# Fitting a minibinder to an acyl-CoA thioesterase

How does a small protein cover a surface that mixes an exposed strand edge, greasy side chains and charged loops? Backbone groups need hydrogen-bond partners, nonpolar patches need a close fit, and any charge that gets buried must be compensated for the water it loses. The target here is an acyl-CoA thioesterase from Myxococcota. All structures and binding outcomes are computed predictions, with no measurements behind them.

Target sequence: MAFRTTLKIRFGHEDHAGIVYFPRFLHFFHCAFEDFFDAQGHPYKQVLDEAGFGWPAVHLDVDFQSPLRFGDRFDIDVWVEELGTKSATFAYRGSVAGRLVATARITVACIDMQRFRGVPIPEVYRALFERFREPPAPLDGSSAS

Starting binder: MRVTLSGSDDVEDLDELIEIYEEFLKKADTVTNPEELKLLIEIIEYAFDELAEIVEIYIKKKQ

Modelled complex:
């Protein structure tokens, strides 16, 4: 399956033109990555601070399509496109009411925070990621395309 | 507009992670489109902010 979360674009997320500058989509995609862990009973802060695993990006493929605006409800679909021994590729699709805004593919490496070493993804997280291997249903065809 | 930053996904230690992030910076030298460069720099900045958080947590654990 794919995981979905929705973020409301608030005052302070925009630039002076009233639109969200597109690098901020990575911030929102990171929020969705945290929400994914949180929703599965593994609070992201505890994963870092207590379980001791970090997930730095080692590959980023970002495609920006259209802007976000103040008051938008930004739907983010998250799934695991590739799952390696020590890394995982998370795919993101951001949309507003079915209009595609941005996509990303972000590969993260699993880091043991105790020694700062790359390690195989612990089975608890591997099993979690395995449940989310399918992309979301297609959005309606965009007439703006 | 599409931008890709790539490194090895087989990371052994901090030195290899730093090498990957150095490769991200070298990508900027190959980009001539100003809007693409701006996106690339912002993505690199995001990646370094993420790395900095991880390193900060690691340092705290050593104390």

The 63-residue binder lays its opening strand alongside target residues 58–64, then continues through a loop and two helices. Each mutant is built on, and compared with, the incumbent, the best design so far. Mutations are always in the binder, and the target's residues are labelled as such.

## E12Q

Problem: Loop residue E12 forms a salt bridge with target K86 and hydrogen bonds involving the backbone at target R117 and G118. True or false: E12Q would favor binding.

Solution: False; predicted binding is about the same. Q12 keeps only the G118 bond, so the exposed salt bridge seems dispensable.

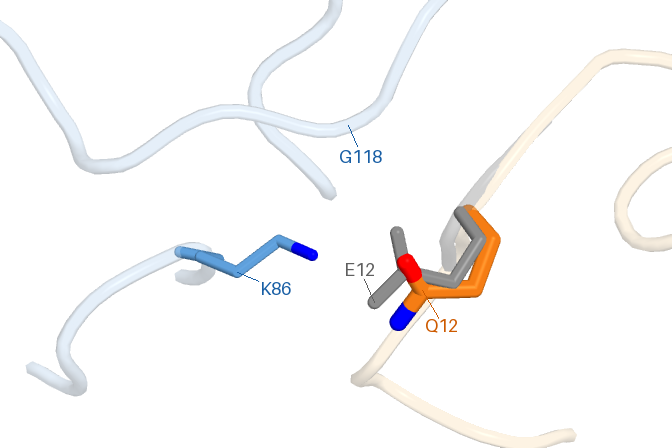
E12Q near target K86 and G118, with the old side chain gray, the new one orange and target residues blue. These views use one predicted model apiece and draw its polar contacts as dashes; the discussion ignores those that don't recur across predictions.

## V3W/E12L/L17A/K61R

Problem: V3 pairs with target V62, E12 bridges to target K86, L17 rests on target P56 and F116, and K61 meets target D49 and M113. What is your verdict?

Solution: Strongly unfavorable; predicted binding collapses. The model cannot place this binder reliably. Shrinking L17 may remove important nonpolar contact, but any of the four mutations could be responsible.

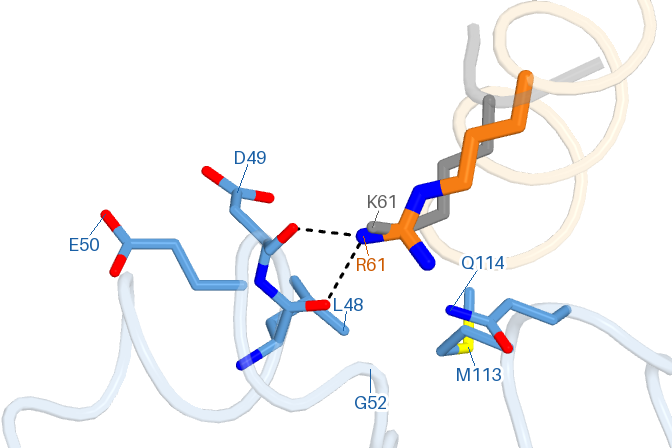
K61R with target L48, D49, E50, G52, M113 and Q114.

## D13K

Problem: Loop residue D13 only grazes target F116, R117 and G118. Would D13K be a stronger or weaker candidate?

Solution: Neither; it is predicted to be equivalent. K13 likewise skims target F116 and R117, probably too loosely for the charge reversal to matter.

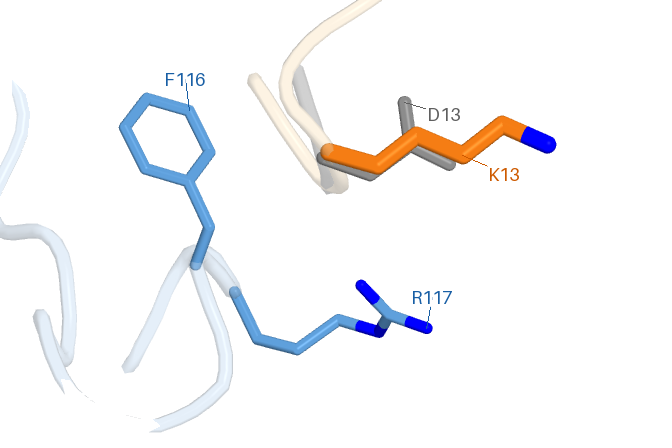
D13K beside target F116 and R117.

## E42S

Problem: E42, in the second helix, lies against target P23. True or false: E42S would favor binding.

Solution: True; predicted binding improves, and this mutant becomes the incumbent. S42 keeps the contact, while binder Y46 gains a hydrogen bond to target H30. A small neutral residue may be cheaper to bury against proline than a carboxylate.

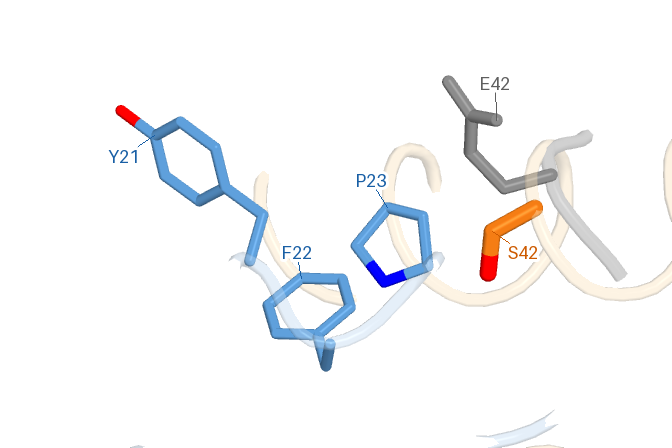
E42S with target Y21, F22 and P23.

## V11I

Problem: Loop residue V11 touches target A109 and I111 and bonds to the backbone of target G118. How would you judge V11I?

Solution: Neutral; computed binding is flat, so valine stays. I11 retains target I111 and G118 but loses A109. The extra carbon apparently finds nothing useful here.

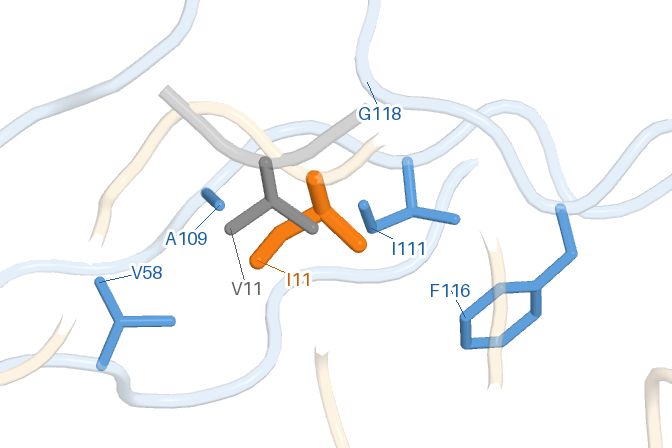
V11I among target V58, A109, I111, F116 and G118.

## E12A/E50N

Problem: E12 still engages target K86 and G118, while E50, in the second helix, now only brushes target H30 and Y44. Is this mutant stronger or weaker?

Solution: Stronger, the model suggests, and both mutations are kept. A12 gives up the salt bridge, and N50 hydrogen-bonds to the backbone of target A57. Binder I54 also reaches target W55. A neutral amide may suit this mostly nonpolar surface better than an acid, though neither mutation is tested alone.

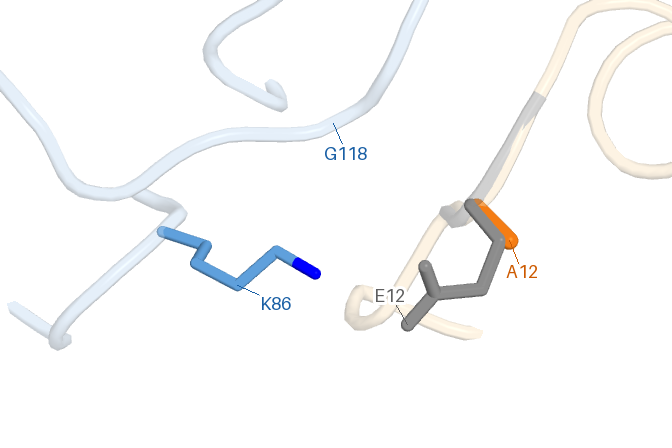
E12A near target K86 and G118.

## D13S/Y46F/I54L/I57V

Problem: D13 grazes target F116. In the second helix, Y46 contacts target L26, H30 and L60; I54 covers target W55, P56, M113 and F116; and I57 touches target L48 and M113. True or false: these mutations would favor binding.

Solution: True; predicted binding rises, and all four carry forward. S13 remains peripheral, F46 keeps target L26 and H30 without the hydroxyl's hydrogen bond, L54 keeps all its partners but W55, and V57 keeps both. The shortened contact list does not explain the gain; a better nonpolar fit is one possibility.

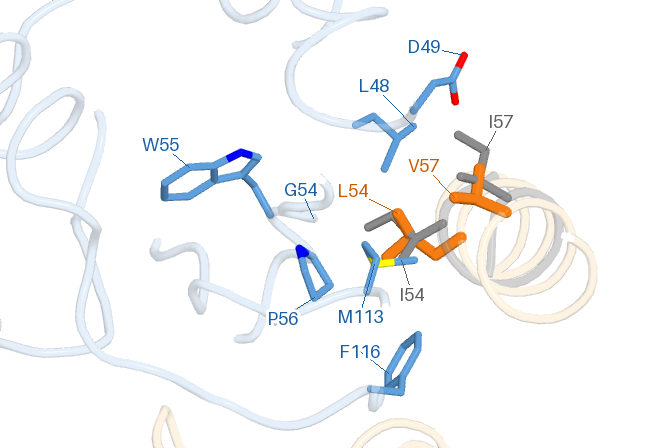
I54L and I57V with target L48, D49, G54, W55, P56, M113 and F116.

## S6E/K60R

Problem: Strand residue S6 hydrogen-bonds to target H59, while K60, in the second helix, has no lasting partner. What verdict fits?

Solution: Unfavorable; predicted binding drops. E6 merely leans on target H59, and R60 forms a salt bridge with target D49. That ion pair may not repay the lost hydrogen bond.

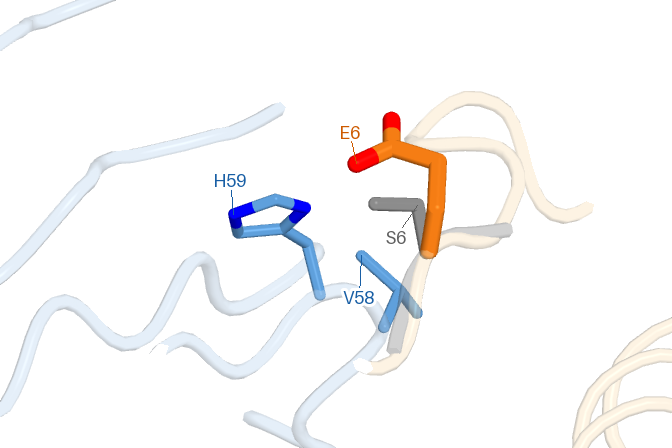
S6E beside target V58 and H59.

## V11I/A47Q

Problem: V11 now contacts target I111 and G118, and A47, in the second helix, makes no consistent contact. Stronger candidate or weaker?

Solution: Stronger in the prediction, making this the incumbent. I11 adds target V58, and Q47 reaches target L60, so both extend over the strand's nonpolar side chains. V11I alone was neutral earlier, which points to either A47Q or the changed surroundings.

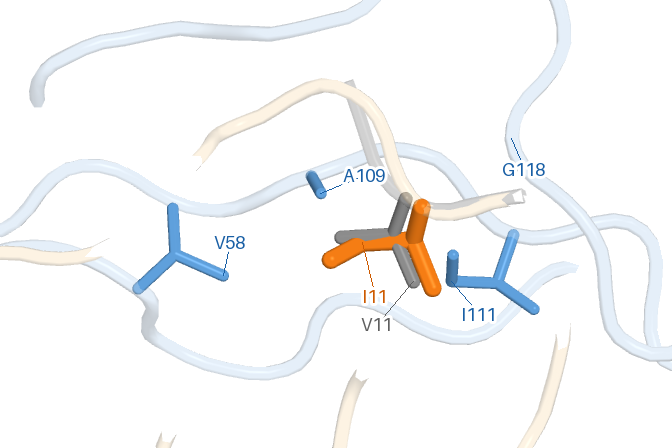
V11I with target V58, A109, I111 and G118.

## S13I/E53R

Problem: S13 skims target F116, and E53, in the second helix, lies against target L48. True or false: this pair would favor binding.

Solution: False; it is predicted to disfavor binding sharply. I13 stays marginal, R53 loses target L48, and binder I43 slips off target L60. Since position 13 has tolerated lysine and serine, E53R is the likelier cause, though isoleucine could distort the loop.

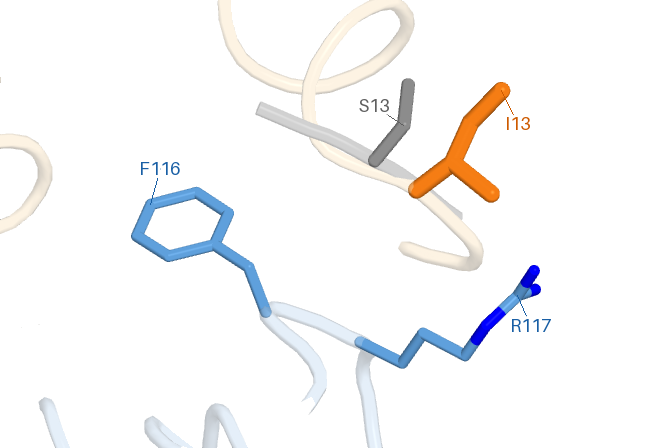
S13I near target F116 and R117.

## I11V/E35D/I43L/L54M

Problem: I11 touches target V58 and I111, and E35 grazes target F22. I43 sits on target L26, L60 and V62, and L54 on target P56, M113 and F116. What is the verdict?

Solution: Unfavorable; modelled binding falls. D35 settles on target F22 and M54 adds target G54 and I111, but V11 loses target V58 and L43 loses target L60. Covering the strand may matter more than gaining contacts elsewhere.

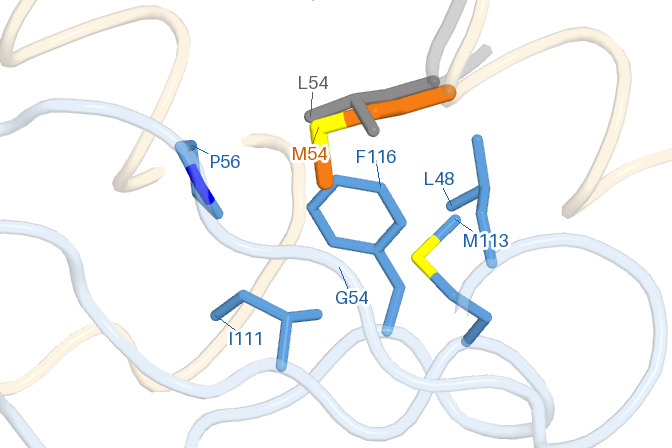
L54M among target L48, G54, P56, I111, M113 and F116.

## A12E/L17Y

Problem: A12 lightly touches target F116 and R117, while L17, in the first helix, rests on target P56 and F116. Would this mutant be stronger or weaker?

Solution: Much weaker, by prediction. E12 bonds to target R117, and Y17 keeps leucine's partners while bonding to the backbone of target A57. However, binder D9 loses target S87 and binder D10 loses target K86. The larger ring may push the loop out of place.

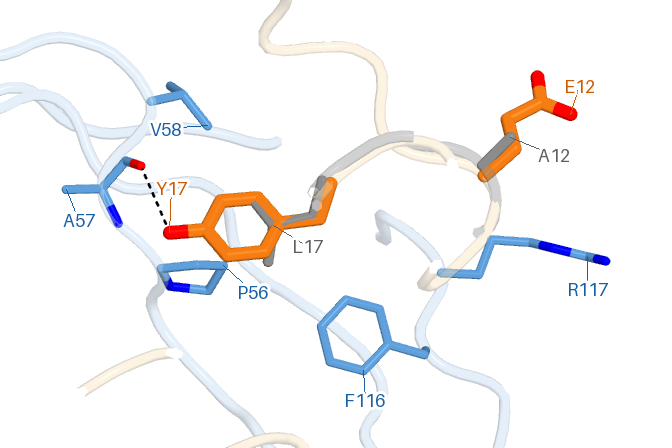
L17Y and A12E with target P56, A57, V58, F116 and R117.

## T4I/A12E

Problem: Strand residue T4 brushes target H59, L60 and D61, and A12 brushes target F116 and R117. True or false: T4I/A12E would favor binding.

Solution: False; predicted binding is essentially unaffected, and the incumbent stays. I4 leans on target D61, while E12 remains peripheral. Both positions seem tolerant, shifting suspicion for the previous loss toward L17Y.

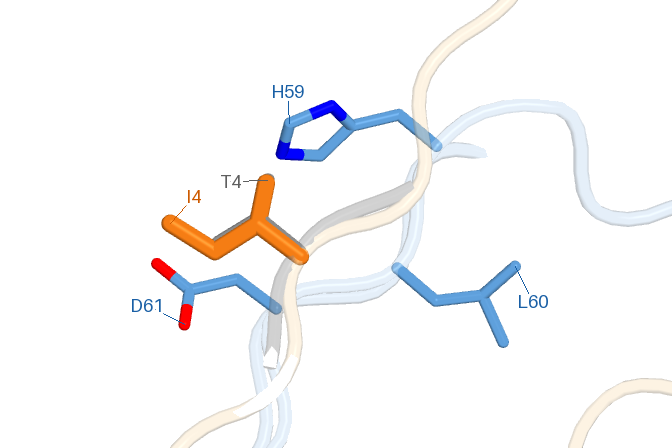
T4I beside target H59, L60 and D61.

## V3I/L17Y

Problem: V3 pairs with the backbone of target V62, and L17 contacts target P56 and F116. How do you rate this pair?

Solution: Very unfavorable; predicted binding plunges. Both positions keep their partners, yet binder D9 and D10 again lose target S87 and K86. The repeated pattern suggests that tyrosine is too bulky at position 17.

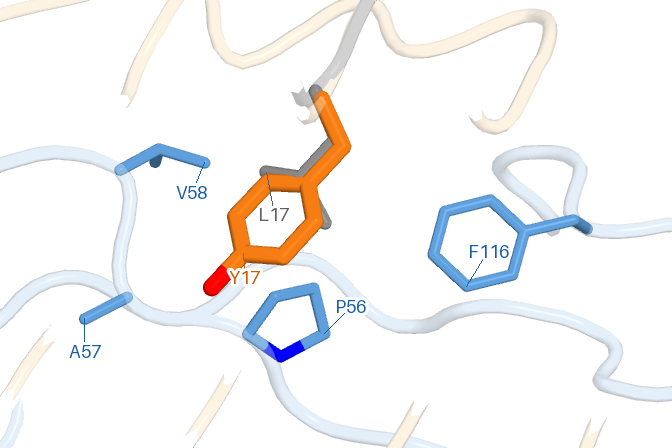
L17Y with target P56, A57, V58 and F116.

## Y21M/I43W

Problem: Binder Y21, in the first helix, hydrogen-bonds to the backbone of target A57, and I43 contacts target L26, L60 and V62. Stronger or weaker?

Solution: Far weaker, according to the model. M21 cannot supply the hydroxyl's bond, W43 trades target V62 for A57, and binder F24 loses target L60. The missing bond, crowding by tryptophan, or both could be responsible.

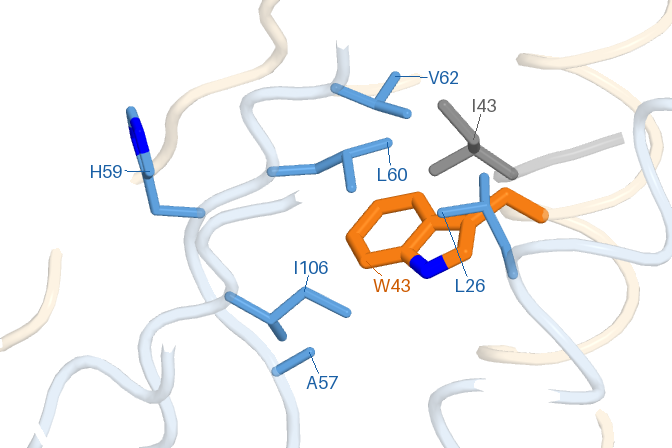
I43W among target L26, A57, H59, L60, V62 and I106.

## M1Y/S8M/S13G/L39M

Problem: M1 pairs with target F64 and, like L39, touches target F22. Loop residues S8 and S13 graze target V58 and F116, respectively. True or false: these mutations would favor binding.

Solution: False; predicted binding falls steeply. Y1 leaves target F22 to lie on F64, M39 spreads across target Y21, F22 and P23, and M8 and G13 stay marginal. Binder D9 loses target S87 and binder K38 loses target F22. Disturbed packing or a looser loop could explain it.

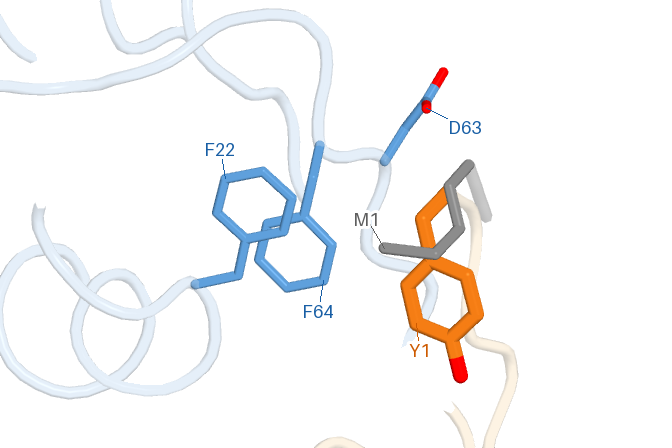
M1Y with target F22, D63 and F64.

## R2H/Y58G

Problem: Strand residue R2 forms a salt bridge with target D61 and touches target D63, near target R105. Y58, in the second helix, spans target M113 through F116. Your verdict?

Solution: Highly unfavorable; computed binding drops sharply. H2 keeps both acids as neighbors and bonds to the backbone of target V62, but the salt bridge is gone. G58 hardly reaches target M113. Removing a broad aromatic contact, with a residue that also destabilizes helices, probably contributes, although the mutations are not separated.

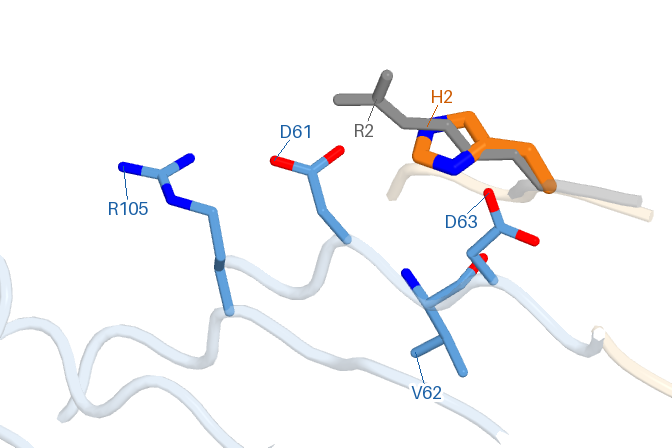
R2H with target D61, V62, D63 and R105.

## What this target wants

The best design carries V11I/E12A/D13S/E42S/Y46F/A47Q/E50N/I54L/I57V and is predicted to bind far better than the start.

Final binder: MRVTLSGSDDIASLDELIEIYEEFLKKADTVTNPEELKLLISIIEFQFDNLAELVEVYIKKKQ

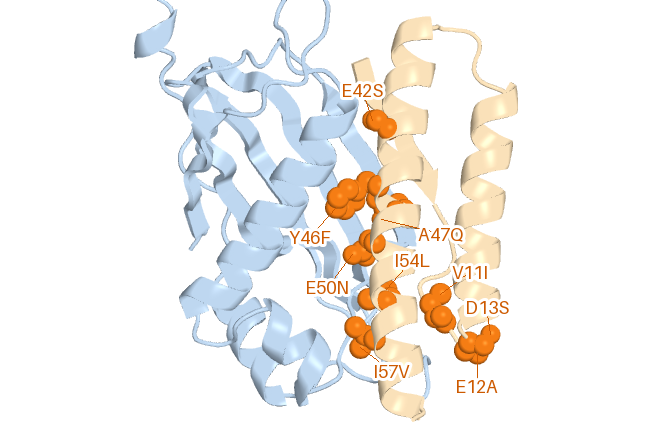
The final complex, with the target pale blue, the binder pale orange and changed side chains as orange spheres.

The predictions favor a strand whose residues 1, 3, 5 and 7 pair with the target's backbone, supported by R2 at target D61 and the hydroxyl of S6 at target H59. In the binder's loop, D9 and D10 hold target S87 and K86, and Y21 in the next helix supplies a hydroxyl to target A57.

Nonpolar fit carries much of the remaining modelled interface. Branched aliphatic residues at binder positions 11 and 43 cover target V58 and L60, with Q47 alongside, while F46 meets target L26 and H30. Binder L17, L54, V57 and aromatic Y58 surround the patch formed by target P56, M113 and F116. Small, neutral serine is favored at binder position 42, whereas positions 4 and 12 appear permissive.

The predictions argue most clearly against tyrosine at binder position 17. Combined mutants also caution against tryptophan at 43, arginine at 53, and removing the side chains of Y21 or Y58. Extra contacts seem to offer little when they displace those already holding the strand and loop.